# Exploring a minibinder against ferrous iron transport protein A

The target is ferrous iron transport protein A from Fibrobacter.

Target sequence: MEPKFSDLKKGDKVEIVGYNEGDARYKSKLLSMGLVRGVTLEVLQIAPLGDPIEVSVLSYRLSLRRQEANVLKLKRV

Starting minibinder: MIELRIRMLVKQFYADENGRLKPKVSEEDLIALGRAIRSSKGISVYSEDEEDAVIIIIKGENEEVLEKIKKVAEKIGLEAEMRKL

The two are predicted to dock like this:
Amino acid sequence: MEPKFSDLKKGDKVEIVGYNEGDARYKSKLLSMGLVRGVTLEVLQIAPLGDPIEVSVLSYRLSLRRQEANVLKLKRV
Amino acid sequence: MIELRIRMLVKQFYADENGRLKPKVSEEDLIALGRAIRSSKGISVYSEDEEDAVIIIIKGENEEVLEKIKKVAEKIGLEAEMRKL
């Protein structure tokens, strides 16, 4: 089953396998922040209100909102 | 602490050859910026939304690392500003 970003929990690890169809601004934003196919994300923290979600990407940390990041196609690793 | 702010316009309109509008940033250029960020150490990345733009905010302690990212952003046509906090 293919997870959505918004369903992830602290400690989950996922790999980006592509982008879903959606708002082109979200895709452009995530590409510019380093999120391309093959990149692994690990969920570090979820803010008390449920957004943003902080993830670790190999060498840096990102804060992402559920709505914008749901354009990512993910698989669990 | 140093802050780098990059303004990314999200309009979908294209500039024609007569220079009426600016061309949007290509996907290839966005990926190049993302590669510069992904190859950097010791940074935190987040964003703020404006009506016609996204502001990518990068914080770190190493000015050389952030300057490298800033140069890539400027090369692809984005506005970028650094300041010490």
């Amino acid at each position: 089953m293919e997870p959505k970003f918004s369903d992830l929990k602290k400690g989950d690890k996922v790999e980006i396998v592509g982008y879903n169809e959606g708002d082109a601004r979200y895709k452009s934003k995530l590409l510019s922040m380093g999120l391309v196919r093959g990149v692994t994300l690990e969920v570090l923290q979820i803010a008390p209100l449920g957004d943003p979600i902080e993830v670790s990407v190999l060498s840096y940390r990102l804060s992402l909102r559920r709505q914008e990041a749901n354009v990512l196609k993910l698989k669990r690793v | 602490m140093i802050e780098l702010r990059i303004r990314m316009l999200v309009k979908q309109f294209y500039a024609d050859e007569n220079g009426r509008l600016k061309p949007k940033v290509s996907e290839e250029d966005l990926i190049a910026l993302g590669r510069a960020i992904r190859s950097s150490k010791g940074i935190s990345v987040y964003s703020e939304d404006e009506e016609d733009a996204v502001i990518i905010i990068i914080k770190g302690e190493n000015e050389e690392v952030l300057e490298k990212i800033k140069k890539v952003a400027e090369k692809i046509g984005l506005e970028a500003e650094m300041r010490k906090l």

All structures and effects on binding described here are predictions rather than measurements, and they may be mistaken.

## I31F, S44F and S47Y

This variant puts aromatic rings at three binder positions. I31 originally rests against target L31, S44 grazes target R61, and S47 hydrogen-bonds to target K29. The combination is predicted to be highly damaging.

Each ring finds contacts: F31 adds target V36, F44 lies against target R61, and Y47 lodges among target K29, M33, R65 and E68. However, binder G34 loses its backbone hydrogen bond to target S32, and binder I56 leaves target M33. The extra bulk may disturb the surrounding fit.

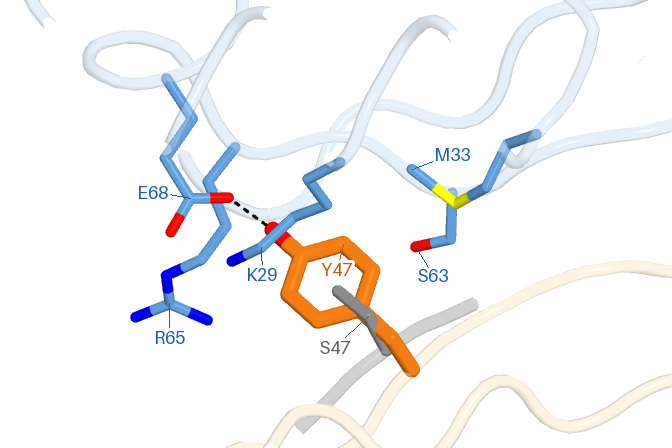
S47Y near target K29, M33, R65 and E68, with the old side chain in gray, the new one in orange and target residues in blue. Dashes in these pictures mark polar contacts in a single prediction; the description keeps to bonds found in a majority of the models.

## G34A, D49Y and E51W

In the binder, G34 makes a backbone hydrogen bond to target S32, D49 forms a salt bridge with target K29, and E51 has no lasting contact. Replacing all three leaves a variant far less likely to bind, by the model.

No reliable bound arrangement emerges. Glycine lets a helix approach a surface closely, so even alanine's methyl group could be in the way, although the loss of D49's charge may also matter.

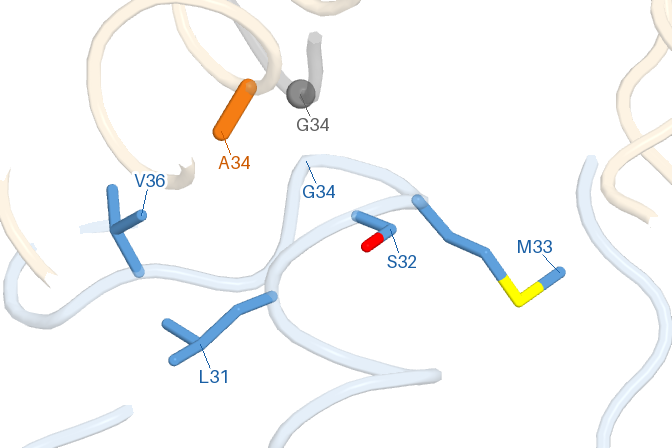
Binder G34A beside target L31, S32, M33, G34 and V36.

## E27L, S40H and S47K

Binder E27 pairs with target K27 and touches target L31. The backbone of binder S40 bonds to target S59, and binder S47 bonds to target K29. These replacements are computed to be very unfavorable.

The model cannot place this variant with confidence. Removing an acid near one target lysine while adding a positive charge near another plausibly spoils the electrostatic match.

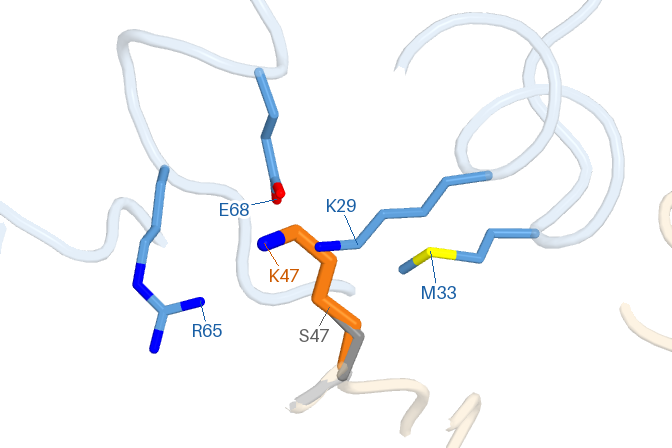
S47K, overlaid on the earlier design's pose, with target K29, M33, R65 and E68.

## I43Y and S47E

On the binder's edge strand, I43 sits against target Y60, while S47 hydrogen-bonds to target K29. The model predicts severe damage from this pair.

E47 gains a salt bridge to target K29, but also brings its negative charge close to target E68. Y43 makes a backbone bond to target R61 while giving up the packing on Y60. Repulsion and lost hydrophobic contact may together outweigh the new ion pair.

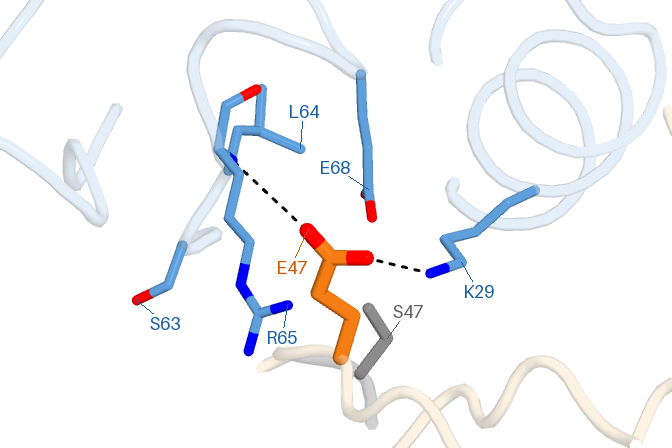
S47E among target K29, S63, L64, R65 and E68.

## L30I and S44H

Binder L30, in the first helix, contacts target S28, and binder S44 only brushes target R61. This variant is more likely to bind, by the model, and becomes the parent sequence.

I30 now reaches target S28, L31 and S32. H44 lies against target R61 and L62 and hydrogen-bonds to target S63, while binder G42 gains a backbone bond to target S59. Isoleucine's branching may suit the target helix, and histidine offers both a flat face and polar atoms to the target strand. Either replacement, or both, could be responsible.

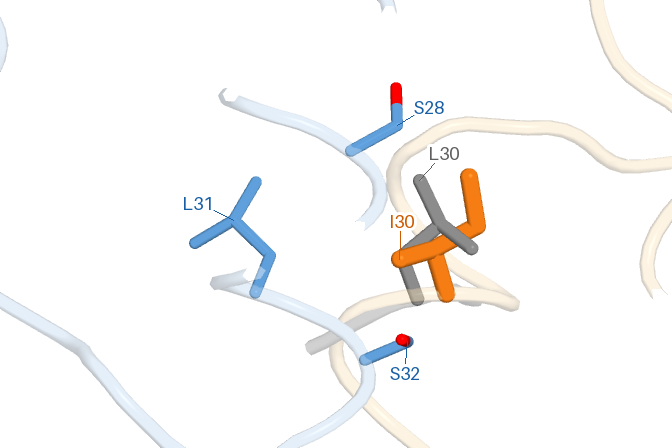
L30I facing target S28, L31 and S32.

## E27Q, R38H and I43V

In the parent sequence, E27 forms its salt bridge with target K27, R38 bonds to the backbone of target G34 and leans on target Y60, and I43 also contacts Y60. The three replacements are predicted to be strongly damaging.

Neutral Q27 loses the salt bridge, and H38 loses the bond to target G34 despite touching target V39 and Y60. V43 keeps isoleucine's contacts, so the two missing polar interactions are the likelier explanation.

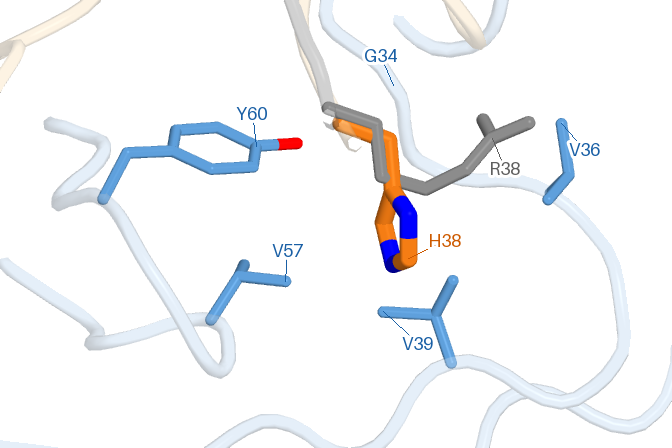
R38H with target G34, V36, V39, V57 and Y60.

## L33S, E51D and A53H

These binder positions are peripheral: L33 skims target S32, the backbone of E51 bonds to target R25, and A53 just reaches R25. Changing them is computed to be unfavorable.

S33 still skims target S32, while D51 and H53 make no persistent contact. These modest differences explain little, though serine is a poorer helix former than leucine and may weaken the binder's own structure.

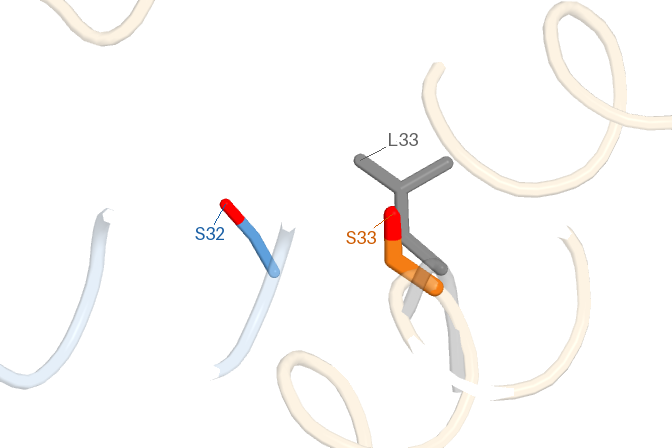
L33S next to target S32.

## E50F and A53T

Binder E50 makes a backbone hydrogen bond to target R25, which binder A53 touches lightly. Both replacements are predicted to be tolerated, with essentially no change, and the parent sequence is kept.

Neither F50 nor T53 holds a steady contact with the target. These particular links to target R25 therefore appear dispensable.

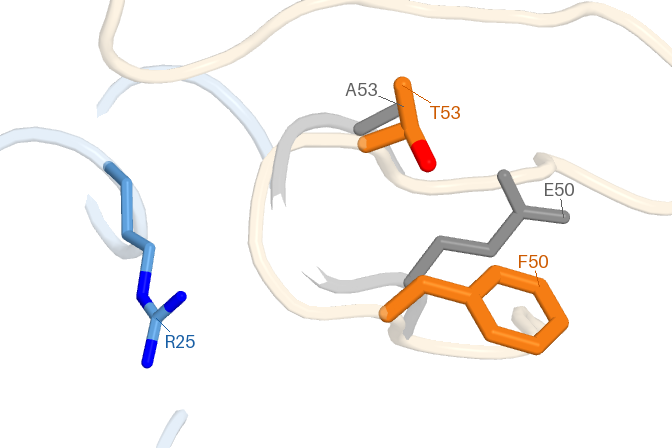
E50F and A53T near target R25.

## R38V, E50K and A53L

Binder R38 spans target G34, S59 and Y60, whereas binder E50 and A53 sit by target R25. By the model, this variant is much less likely to bind.

V38 touches target G34, V39 and L58 but loses arginine's hydrogen bonds and its contact with Y60. The backbone bonds from binder G42 and I43 to target S59 and R61 also disappear. Since positions 50 and 53 accepted other residues, R38V is the leading suspect, though K50 also puts a positive charge toward target R25.

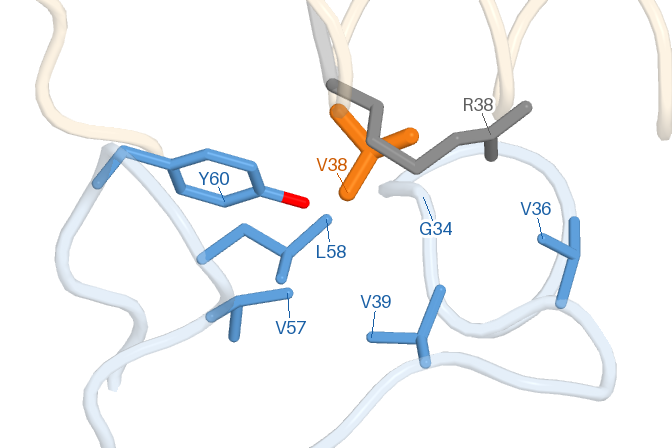
R38V with target G34, V36, V39, V57, L58 and Y60.

## I31Q, I37Q and D49N

Three binder residues become amides. I31 had contacted target L31, I37 had nestled against target M33 and Y60, and D49 had paired with target K29 while lying near target E68. The predicted effect is damaging.

Q31 retains its contact, Q37 bonds to the backbone of target S32 but leaves Y60, and N49 hydrogen-bonds to target K29 and E68. These new bonds probably fail to repay the loss of a salt bridge and of nonpolar packing.

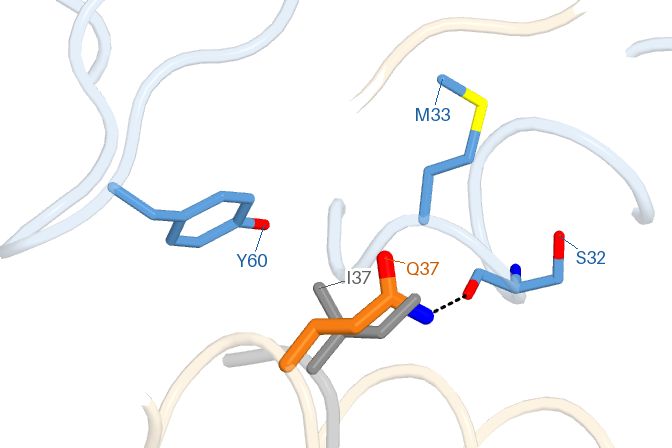
I37Q beside target S32, M33 and Y60.

## E27R, S47N and I56V

Binder E27 pairs with target K27, S47 bonds to target K29 and R65, and I56 contacts target M33. This set is computed to be highly unfavorable.

N47 adds a hydrogen bond to target E68, and V56 still reaches target M33. R27, however, turns an attraction to target K27 into a meeting of two positive charges, the most evident liability of the three.

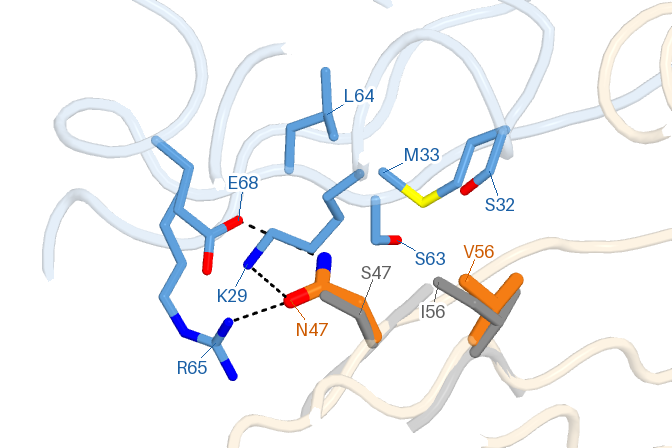
S47N and I56V with target K29, S32, M33, S63, L64, R65 and E68.

## L33M and G34V

Binder L33 grazes target S32, and binder G34 lies just within reach of target L31, S32 and G34. The resulting variant is far less likely to bind, according to the model.

As with the variant containing G34A, no dependable complex is predicted. Neither replacement at binder position 34 was tested alone, but both results suggest there is no room for a side chain.

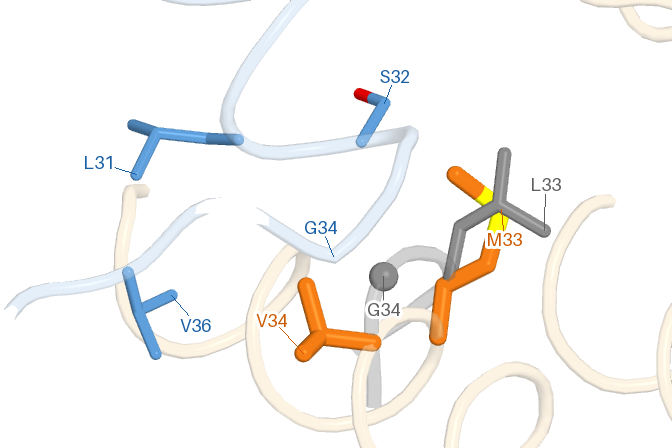
Binder G34V and L33M near target L31, S32, G34 and V36.

## L33F, R38N and I56V

Here the binder gives up L33 near target S32, R38 across target G34, S59 and Y60, and I56 on target M33. Heavy damage is predicted.

F33 settles against target S32, V56 keeps its contact, and N38 hydrogen-bonds to both target G34 and Y60. The contacts do not readily explain the result, although asparagine lacks the long side chain that arginine lays against target Y60.

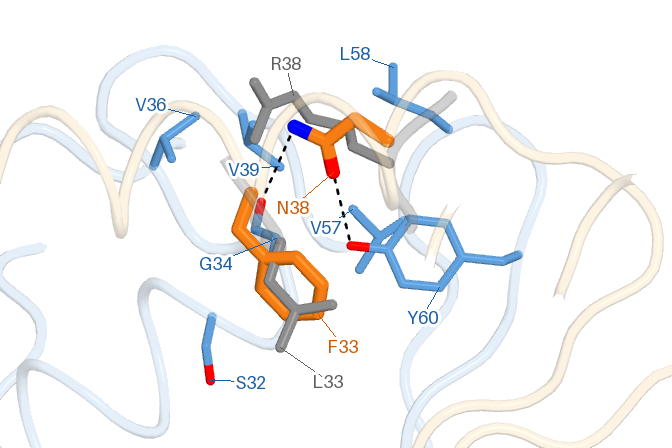
R38N and L33F with target S32, G34, V36, V39, V57, L58 and Y60.

## V45W and E50A

Binder V45 fits among target M33, Y60 and L62, and its backbone pairs with target R61 and S63. Binder E50 has only a backbone bond to target R25. The computed outcome is very unfavorable.

The model finds no convincing way to dock this variant. Because position 50 tolerated phenylalanine, tryptophan is the probable cause: it may overfill valine's pocket and push the paired strands apart.

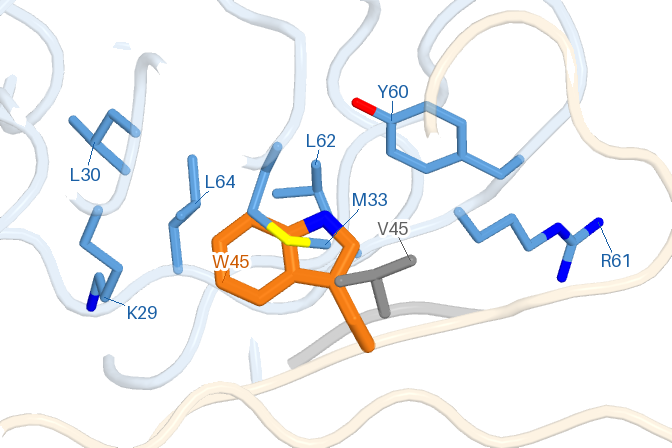
V45W among target K29, L30, M33, Y60, R61, L62 and L64.

## I30Y, R38K and I43V

Binder I30 covers target S28, L31 and S32, R38 bonds to target G34 and S59, and I43 rests on target Y60. With these replaced, the model finds binding much less likely.

Y30 loses target L31, while V43 preserves its contacts. K38 keeps the positive charge and touches target V39 and Y60, but makes neither hydrogen bond. Charge alone may be insufficient at position 38, though Y30 could share the blame.

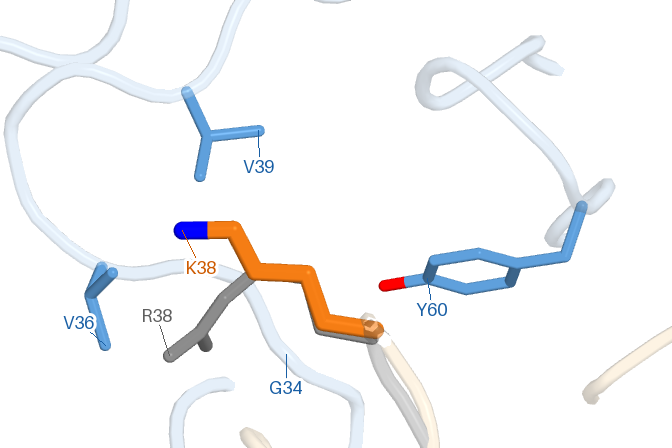
R38K with target G34, V36, V39 and Y60.

## M8Y, V54T and L78M

In the parent sequence, M8 contacts target S32, V54 contacts target K29, and L78 has no regular target partner. This combination is predicted to be advantageous and becomes the new parent sequence.

Y8 both packs against target S32 and hydrogen-bonds to it, T54 stays on target K29, and M78 remains uninvolved. Binder D49 also gains a salt bridge to target R25, although binder E27 and I31 lose touch with target L31. Tyrosine's hydroxyl suits a polar partner and may explain the gain, but its effect is not isolated.

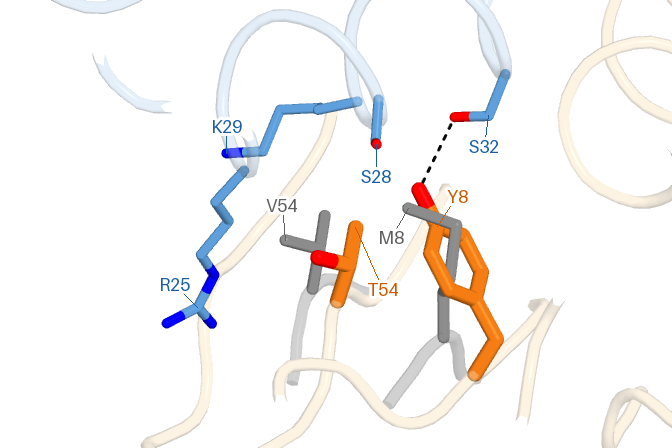
M8Y and V54T near target R25, S28, K29 and S32.

## V10M, Y46W and S47T

Binder V10 touches target R25, Y46 skims target M33 and S63, and S47 sits against target K29 and M33, bonding to K29 and R65. Together, the replacements are computed to be strongly unfavorable.

M10 keeps its contact and W46 leans on target S63. T47 loses the hydrogen bond to target K29, and binder Y8 separates from target S32. The larger residues may shift the binder enough to undo these interactions.

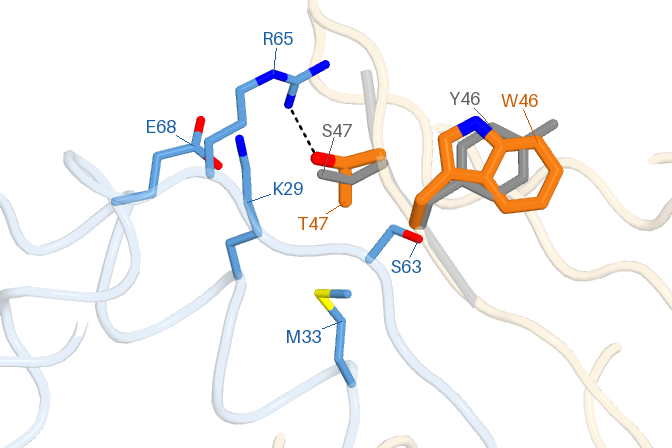
S47T and Y46W with target K29, M33, S63, R65 and E68.

## R35A and S47T

Binder R35 has no consistent target contact, while S47 bonds to target K29 and R65. The pair is predicted to be damaging.

A35 makes no contact either. T47 gains a hydrogen bond to target R65 but loses the one to K29, and binder T54 and I56 slip off target K29 and M33. This points toward threonine's extra methyl group crowding the site, though an indirect effect of R35A remains possible.

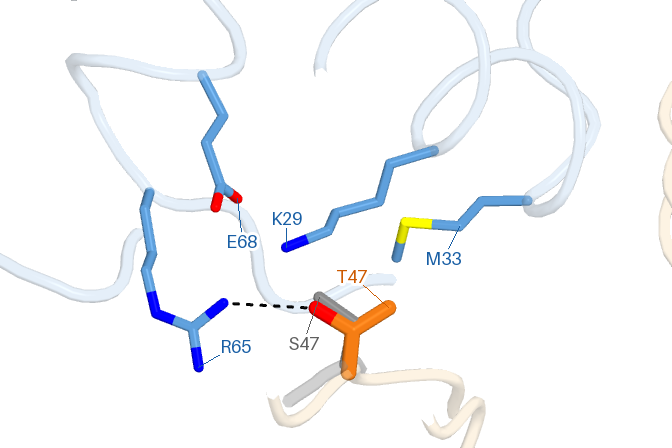
S47T beside target K29, M33, R65 and E68.

## L9D, Y46W and S47T

Binder L9 makes no lasting target contact, Y46 brushes target M33 and S63, and S47 bonds to target K29 and R65. This variant is less likely to bind, by the model.

D9 gains no partner and W46 touches target S63. T47 keeps its packing but loses both hydrogen bonds, and binder Y8 again leaves target S32. Threonine fails to reproduce serine's bond to target K29 in every variant containing it, which may be their shared weakness.

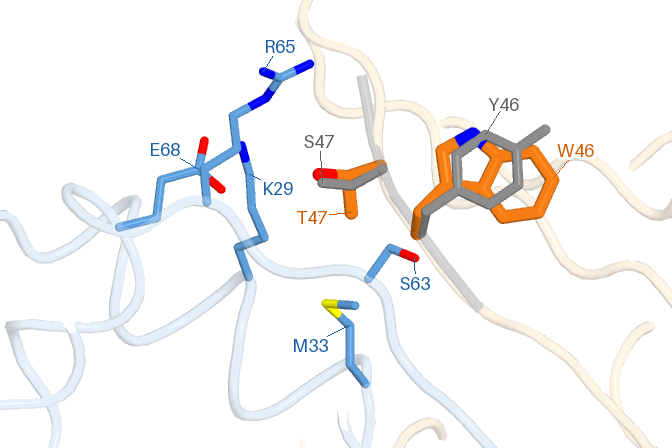
S47T and Y46W among target K29, M33, S63, R65 and E68.

## What this target wants from a binder

The best design carries M8Y, L30I, S44H, V54T and L78M. It has a confidently modelled interface and is predicted to be far more likely to bind than the starting minibinder.

Final sequence: MIELRIRYLVKQFYADENGRLKPKVSEEDIIALGRAIRSSKGIHVYSEDEEDATIIIIKGENEEVLEKIKKVAEKIGMEAEMRKL

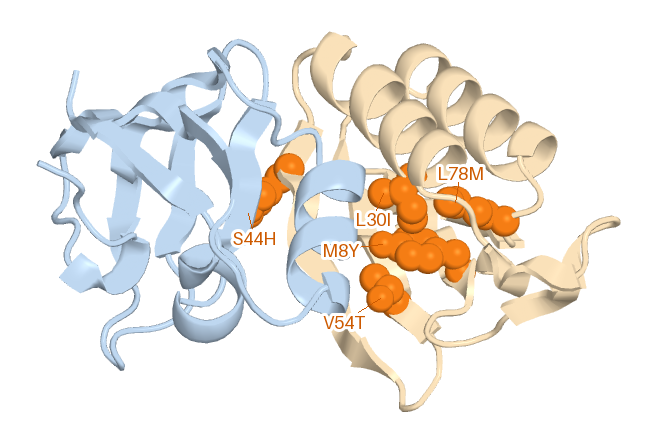
The final complex, with the target in pale blue, the binder in pale orange and side chains that differ from the start as orange spheres.

The predictions favor a binder whose residues 42 to 45 pair backbone to backbone with target S59, R61 and S63. Moderately sized hydrophobic side chains, binder I37, I43, V45 and I56, cover the patch formed by target M33, Y60 and L62. Binder H44 adds packing and a hydrogen bond along the target strand.

Against the target helix, they favor a branched hydrophobe at binder position 30, a hydrogen-bonding aromatic at 8, and acids at 27 and 49 facing target K27, R25 and K29. Arginine looks best at binder position 38, where it combines reach, packing and a bond to the backbone of target G34. Binder positions 50 and 53 appear more forgiving.

Since replacements were always made in groups, these preferences are inferences. The predictions argue against any side chain at binder G34, a bulky ring at V45, anything larger than serine at S47, and removal of the acids facing the target's lysines. New contacts often accompany worse predictions here, so preserving the close fit appears to matter more than adding to it.